A phenylalanine sat in the middle of the site, on a strand of the target that ran beside a stretch of helix. That target was FliK from Pseudomonadota, the protein that controls flagellar hook length. Every structure and outcome here came from computational prediction, and none was measured.

The target sequence was: GNESADPATRAWRARFTLNVEPAGPVHALITLSGDKTFVRMWAERPATAQQLRDGVAELSQALARAELKPGDILVREGTPPQPAPPR

The starting minibinder, 94 residues long, was: SIRKINLTIDIEVLSDEGIIKFVIPEPEDGGWMDLTVNFPKSEKDLKRMKREVRDQIYEQLDDKGRKIVKYKQKVTLKKNRLRIEIEMEVEEVN

Here is the predicted structure of the unmutated complex.
């Protein structure tokens, strides 16, 4: 088959790390896949992770304001896993 | 009082699409900041992108009544990867 023509993998991905007190480090992986934007976030401090989880509806609104279509949004405590090698 | 903020952004473009839009948490308000990055294809584009990133951050913080008192930006571009490292100091609202 021809796997190289998958539109869902022809986009971009962005990572950011924001570090500011009292939130502590927050990491994100944002992937554009097809017409949807998928967000994974990790907050190293548990209180920050909970605040982000509590604000998921507001996150969806922020994505829409940025002209993105929200896909799955995941918020975890900790640090991100090692990224997969680029393809 | 002054609050230090470190923001590192690492973008990998997997196609010829060059406009990256994402949202960043604003630590003090619990809100979100929008950022649009035009992936540069020339030195002129790179200078414009650097300015546009900075201007977006200044504008959105100013809209929230926050003042940036120090701003440093380092940009590294290699092939399809762009790294933007930002260190800033922002006046507390208190």
């Amino acid at each position: 088959g021809n796997e190289s023509a998958d539109p869902a993998t022809r986009a971009w991905r962005a990572r950011f790390t924001l570090n500011v007190e009292p939130a502590g480090p927050v990491h994100a992986l944002i992937t554009l896949s097809g017409d949807k934007t998928f967000v994974r976030m990790w907050a190293e401090r548990p209180a920050t992770a909970q605040q982000l989880r509590d604000g998921v509806a507001e996150l969806s609104q922020a994505l829409a304001r940025a002209e993105l279509k929200p896909g799955d949004i995941l918020v975890r405590e900790g640090t991100p896993p090692q990224p997969a090698p680029p393809r | 009082s002054i609050r230090k903020i470190n923001l590192t952004i690492d973008i990998e473009v997997l196609s010829d699409e060059g406009i990256i839009k994402f949202v960043i948490p604003e630590p003090e308000d619990g809100g979100w900041m929008d950022l649009t990055v035009n992936f540069p294809k020339s030195e002129k584009d790179l200078k414009r992108m650097k300015r546009e990133v900075r201007d977006q951050i200044y504008e959105q913080l100013d809209d929230k009544g926050r003042k940036i008192v120090k701003y440093k930006q380092k940009v590294t571009l290699k092939k399809n990867r762009l790294r933007i490292e930002i260190e800033m100091e922002v006046e507390e609202v208190n």

The phenylalanine was target F16. The binder's first strand paired with its strand through backbone hydrogen bonds, the second lay across target W12, F16, I30 and several helical leucines, and the third set a tryptophan against the helical side. Every mutation was made in the binder, on the best design so far, which we'll call the parent.

## Trial 1: positions 21 and 22

We began with K to L at position 21 and F to T at position 22. Binder K21 had a salt bridge to target E67 and touched L68, while binder F22 rested on target F16 and I30. Per the model, the pair probably lowered affinity sharply. No reliable bound arrangement emerged, so the lost charge and the lost ring both remained suspects.

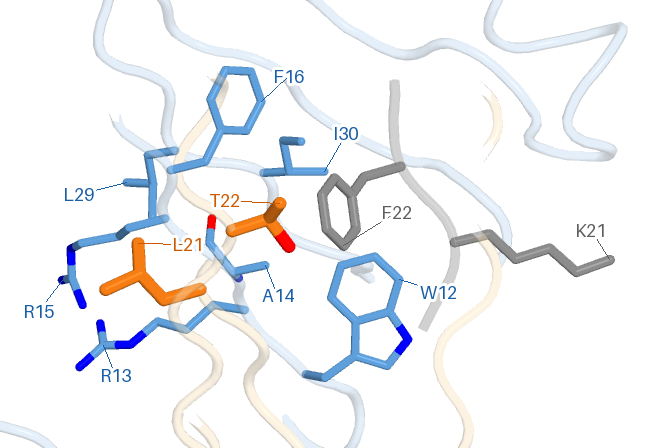
K to L at position 21 and F to T at position 22, overlaid on the parent's pose near target F16 and I30, with old side chains gray, new ones orange and target residues blue. Throughout, dashed lines are the polar contacts of just the one model drawn; the description keeps to bonds found in a majority of the models.

## Trial 2: positions 12 and 21

Next came E to Q at position 12 and K to Q at position 21, whose original side chains formed salt bridges with target R13 and E67, respectively. The bottom line was much poorer predicted binding. The binder could not be placed with confidence. Neutral glutamine cannot form either bridge, though which mutation mattered was unclear.

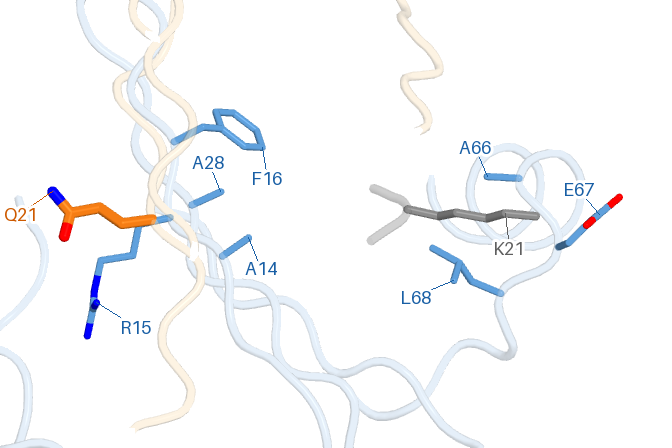
K to Q at position 21, overlaid on the parent's pose near target A66, E67 and L68.

## Trial 3: position 20

I to Q at position 20 changed a second-strand residue that leaned on target W12. Looking at this mutation, the predicted verdict on binding was unfavorable. Glutamine still reached W12, but binder I19 lost its backbone hydrogen bond to that residue, and binder K21 and F22 let go of target L68 and F16. A hydrophobic side chain here may have helped seat the whole strand.

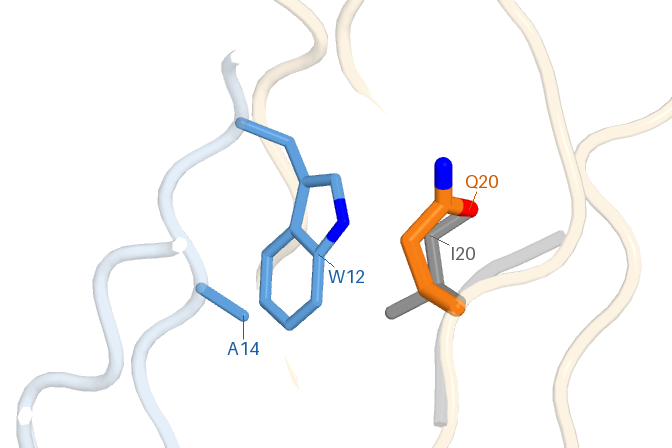
I to Q at position 20, beside target W12 and A14.

## Trial 4: positions 14 and 20

This trial combined L to G at position 14 with I to N at position 20. Both old residues touched target W12, and the leucine also met target A11 through side chain and backbone. The model suggested a steep fall in affinity. It gave no trustworthy complex, but stripping the nonpolar cover from target W12 was a plausible cause.

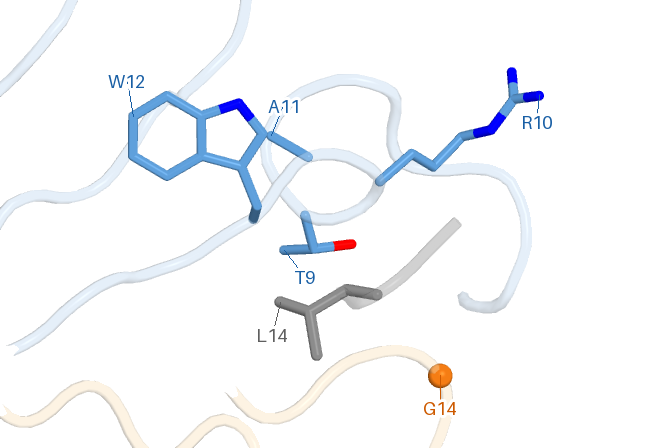
L to G at position 14, overlaid on the parent's pose near target A11 and W12.

## Trial 5: positions 12 and 32

E to Q at position 12 returned, now with W to L at position 32. The glutamate had paired with target R13, and the tryptophan had spanned target M41, E58, L59 and A62. The upshot was far weaker predicted binding, with no dependable placement. Leucine may have been too small for that surface, although the missing salt bridge could also have contributed.

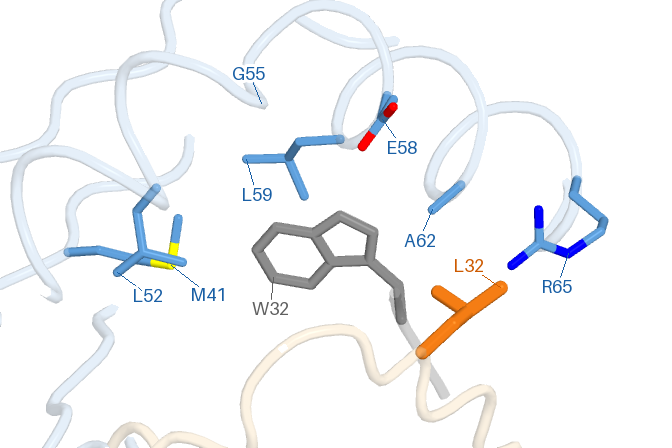
W to L at position 32, overlaid on the parent's pose near target M41, E58, L59 and A62.

## Trial 6: positions 5 and 25

I to F at position 5 came with P to V at position 25. The isoleucine had touched target V20, and the proline target F16 and L52. For this pair, the computed verdict on binding was strongly unfavorable. No clear bound structure was available to explain it, though losing proline's compact, rigid ring was one possibility.

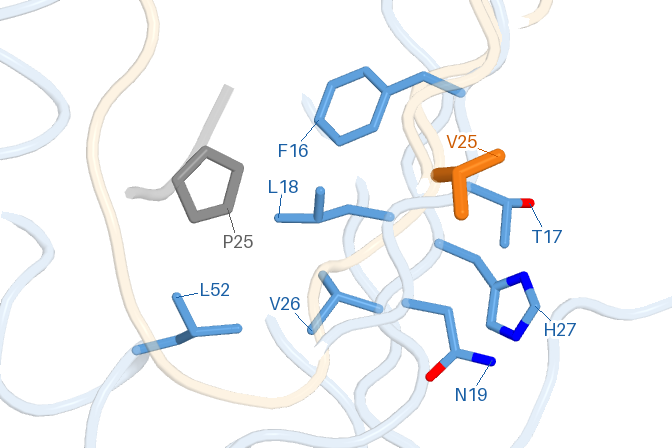
P to V at position 25, overlaid on the parent's pose near target F16, L18 and L52.

## Trial 7: positions 7 and 21

Here the mutations were L to E at position 7 and K to Y at position 21. The leucine had lain against target F16 and L18, and the lysine against target E67 and L68. According to the model, affinity probably dropped a long way. The binder's location was uncertain, but burying a carboxylate against nonpolar side chains is usually costly, whatever the tyrosine did.

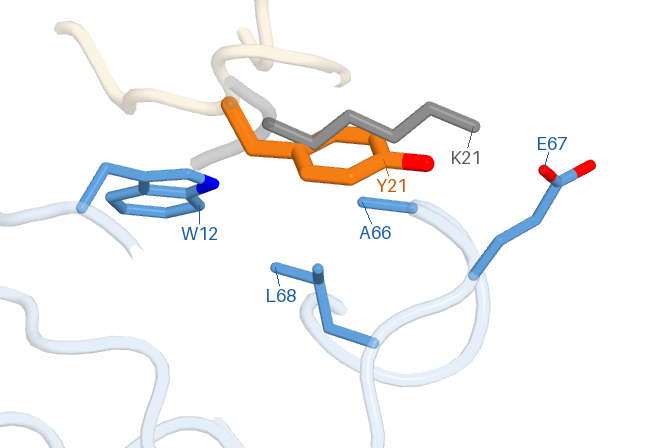
K to Y at position 21, overlaid on the parent's pose near target E67 and L68.

## Trial 8: positions 7 and 15

L to Y at position 7 replaced the same partner of target F16 and L18, while S to L at position 15 changed a loop residue that grazed target R10 and A11. The bottom line was that binding was expected to be much poorer. Without a credible complex, the two effects could not be separated. The starting design was still the parent.

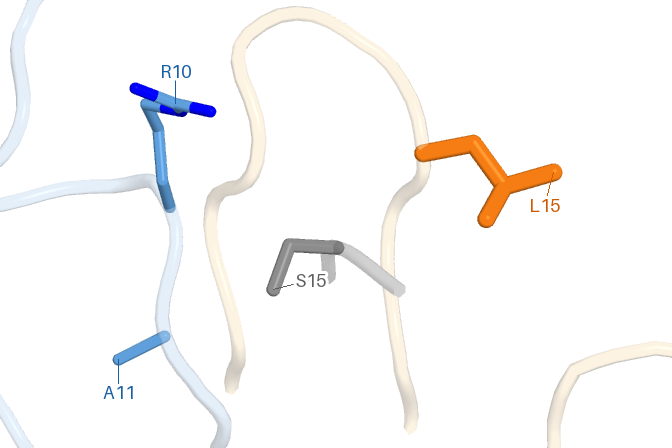
S to L at position 15, overlaid on the parent's pose near target R10 and A11.

## Trial 9: position 22

F to L at position 22 exchanged the ring lying on target F16 and I30 for a smaller hydrophobic group. Here the predicted verdict on binding was favorable, and this variant became the parent.

Leucine only brushed target A14 and I30. Binder K21 also lost its salt bridge to target E67, and binder W32 its contact with target A62. Those losses did not explain the gain; perhaps the ring had crowded the interface.

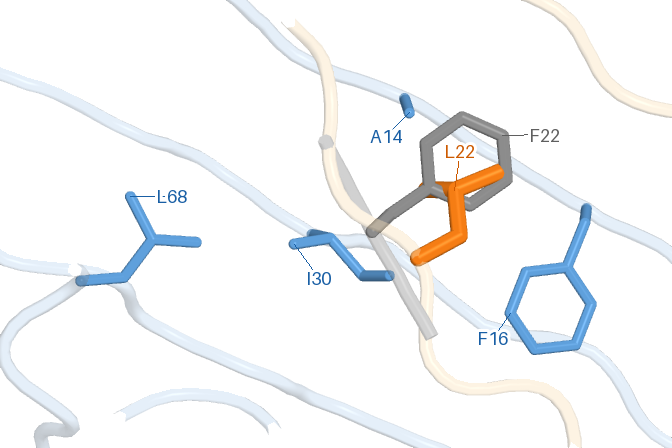
F to L at position 22, among target A14, F16, I30 and L68.

## Trial 10: positions 8 and 14

T to V at position 8 was paired with L to I at position 14. The old residues made backbone hydrogen bonds to target T17 and A11, respectively, and the leucine also nestled against A11. Per the model, affinity probably stayed about the same, so the parent was kept. Those contacts all persisted, presumably because similarly sized side chains left the backbone undisturbed.

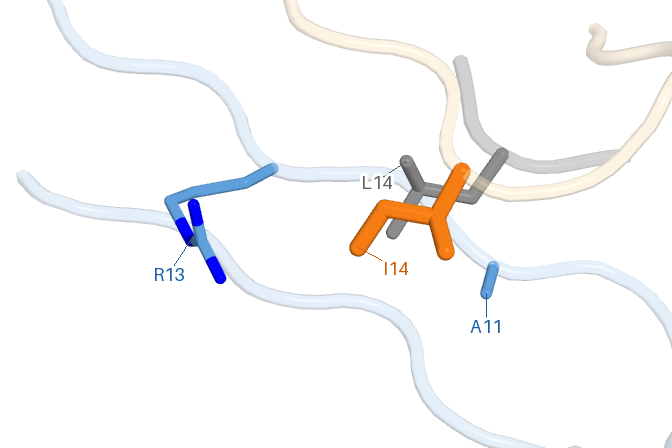
L to I at position 14, near target A11 and R13.

## Trial 11: positions 34 and 63

Then came D to I at position 34 and D to K at position 63. Binder D34, on the third strand, had a salt bridge to target R65, while binder D63, in a helix, had no consistent target contact. The bottom line was improved predicted binding, and both mutations passed into the new parent.

Binder I34 just skimmed target A66, and binder K63 stayed out of steady contact. Binder L22 now settled onto target I30, while binder L14 and K21 lost their packing against target A11 and A66. A subtle repositioning or the more positive charge might have helped, but neither mutation could be credited alone.

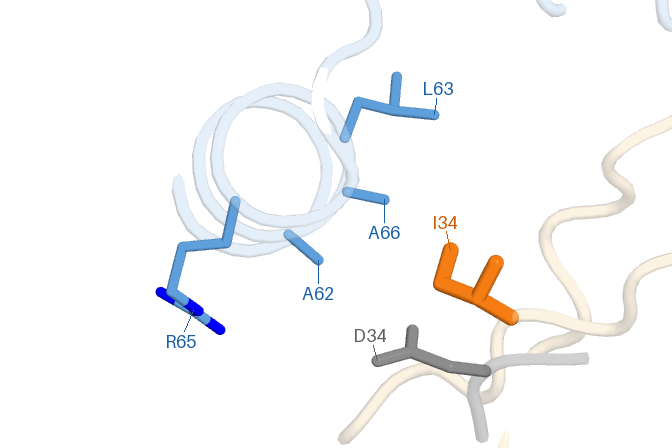
D to I at position 34, near target A62, R65 and A66.

## Trial 12: position 7

L to Y at position 7 now appeared by itself, at the contact with target F16 and L18. Taking this mutation alone, the modelled verdict on binding was strongly unfavorable. Tyrosine kept target L18 but gave up F16, which binder I9 now touched. The larger ring with its polar hydroxyl apparently fitted this patch poorly, and may have hurt in trial 8 too.

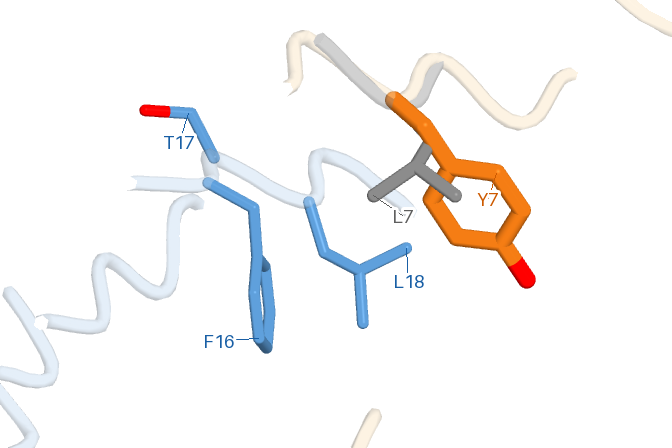
L to Y at position 7, beside target F16, T17 and L18.

## Trial 13: position 10

D to F at position 10 altered a residue whose backbone paired with target R15. The model indicated that affinity was probably unchanged, and the parent stayed. The pairing survived, the ring lay against R15, and binder R3 gained a hydrogen bond to the backbone of target E21. This position seemed to work mainly through its backbone.

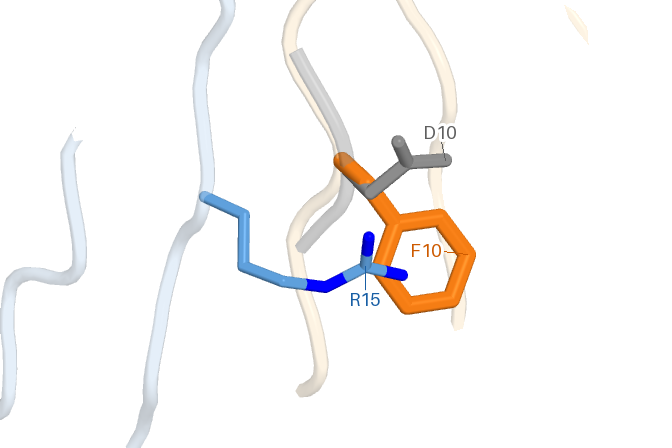
D to F at position 10, beside target R15.

## Trial 14: positions 11 and 25

I to Y at position 11 accompanied P to L at position 25. The isoleucine had scarcely reached target R13 and A14, whereas the proline sat against target F16, L18 and L52. The net result was much poorer predicted binding.

Tyrosine reached target W12, but the new leucine retained only target L52. Despite some new contacts nearby, binder L22 and I24 lost target I30 and F16, and binder P27 lost its hydrogen bond to target Q51. Either mutation might have unseated the second strand.

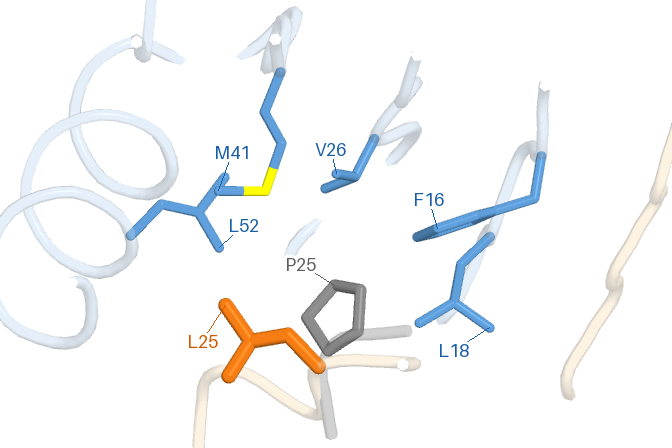
P to L at position 25, among target F16, L18 and L52.

## Trial 15: position 22

L to F at position 22 put the original ring back where leucine had been touching target I30. Looking at this reversal, the predicted verdict on binding was unfavorable, and leucine stayed. Phenylalanine touched both target F16 and I30, and contacts appeared elsewhere, but binder W32 lost its hydrogen bond to the backbone of target G55. As trial 9 had suggested, fit seemed to matter more than bulk.

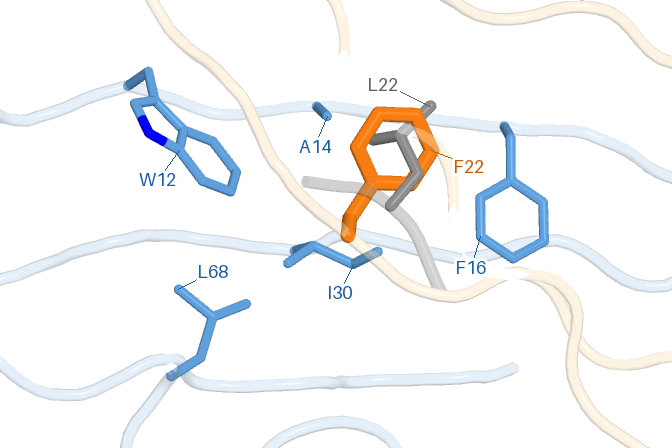
L to F at position 22, among target A14, F16, I30 and L68.

## Trial 16: positions 4 and 5

K to Y at position 4 came with I to Y at position 5. The lysine had lightly touched target N19 and V20, and the isoleucine had rested on V20. Per the model, the pair probably made little difference to affinity, and it was not kept. The tyrosines made the same contacts, and binder R3 gained a hydrogen bond to the backbone of target E21. This end of the strand apparently had room to spare.

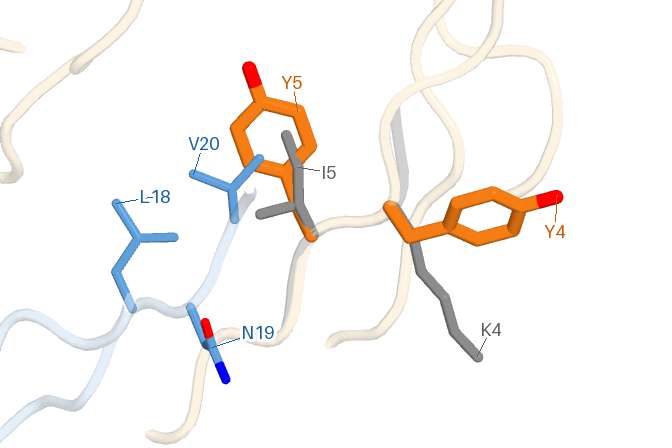
K to Y at position 4 and I to Y at position 5, near target L18, N19 and V20.

## What the target wanted

The best design came from trial 11, carrying F to L at position 22, D to I at position 34 and D to K at position 63. Its interface was confidently modelled, and its predicted binding was far better than the starting design's.

Its sequence was: SIRKINLTIDIEVLSDEGIIKLVIPEPEDGGWMILTVNFPKSEKDLKRMKREVRDQIYEQLDKKGRKIVKYKQKVTLKKNRLRIEIEMEVEEVN

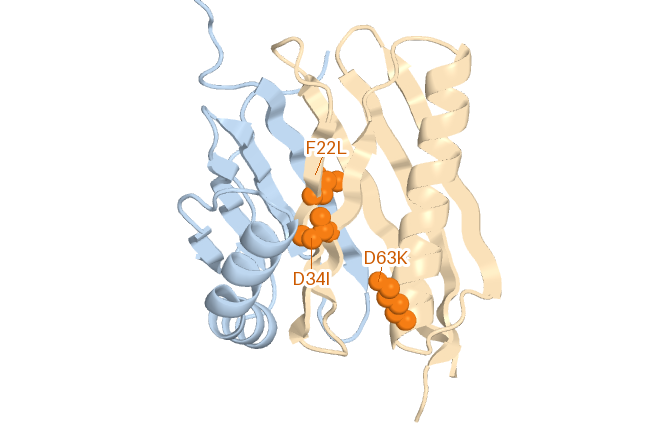
The final complex, with the target pale blue, the binder pale orange and the side chains that differed from the start as orange spheres.

The predictions favored a binder strand that paired its backbone with target A11 through N19, using positions 6, 8, 10, 12 and 14, with hydrophobic side chains of modest size alongside. On the binder, leucine was preferred to tyrosine at 7, isoleucine to glutamine at 20, and leucine to phenylalanine at 22. Isoleucine at 34 and lysine at 63 were favored as a pair.

The predictions also supported keeping binder P25 against target F16, L18 and L52, binder W32 against the helical side, binder E12 by target R13, and binder K21 by target L68, although these were only ever changed alongside another mutation. Binder positions 4, 5 and 10 tolerated aromatic rings, and 8 and 14 accepted conservative swaps, without predicted gain. What the predictions discouraged was added polarity or bulk facing the hydrophobic surface of target W12, F16, L18 and I30.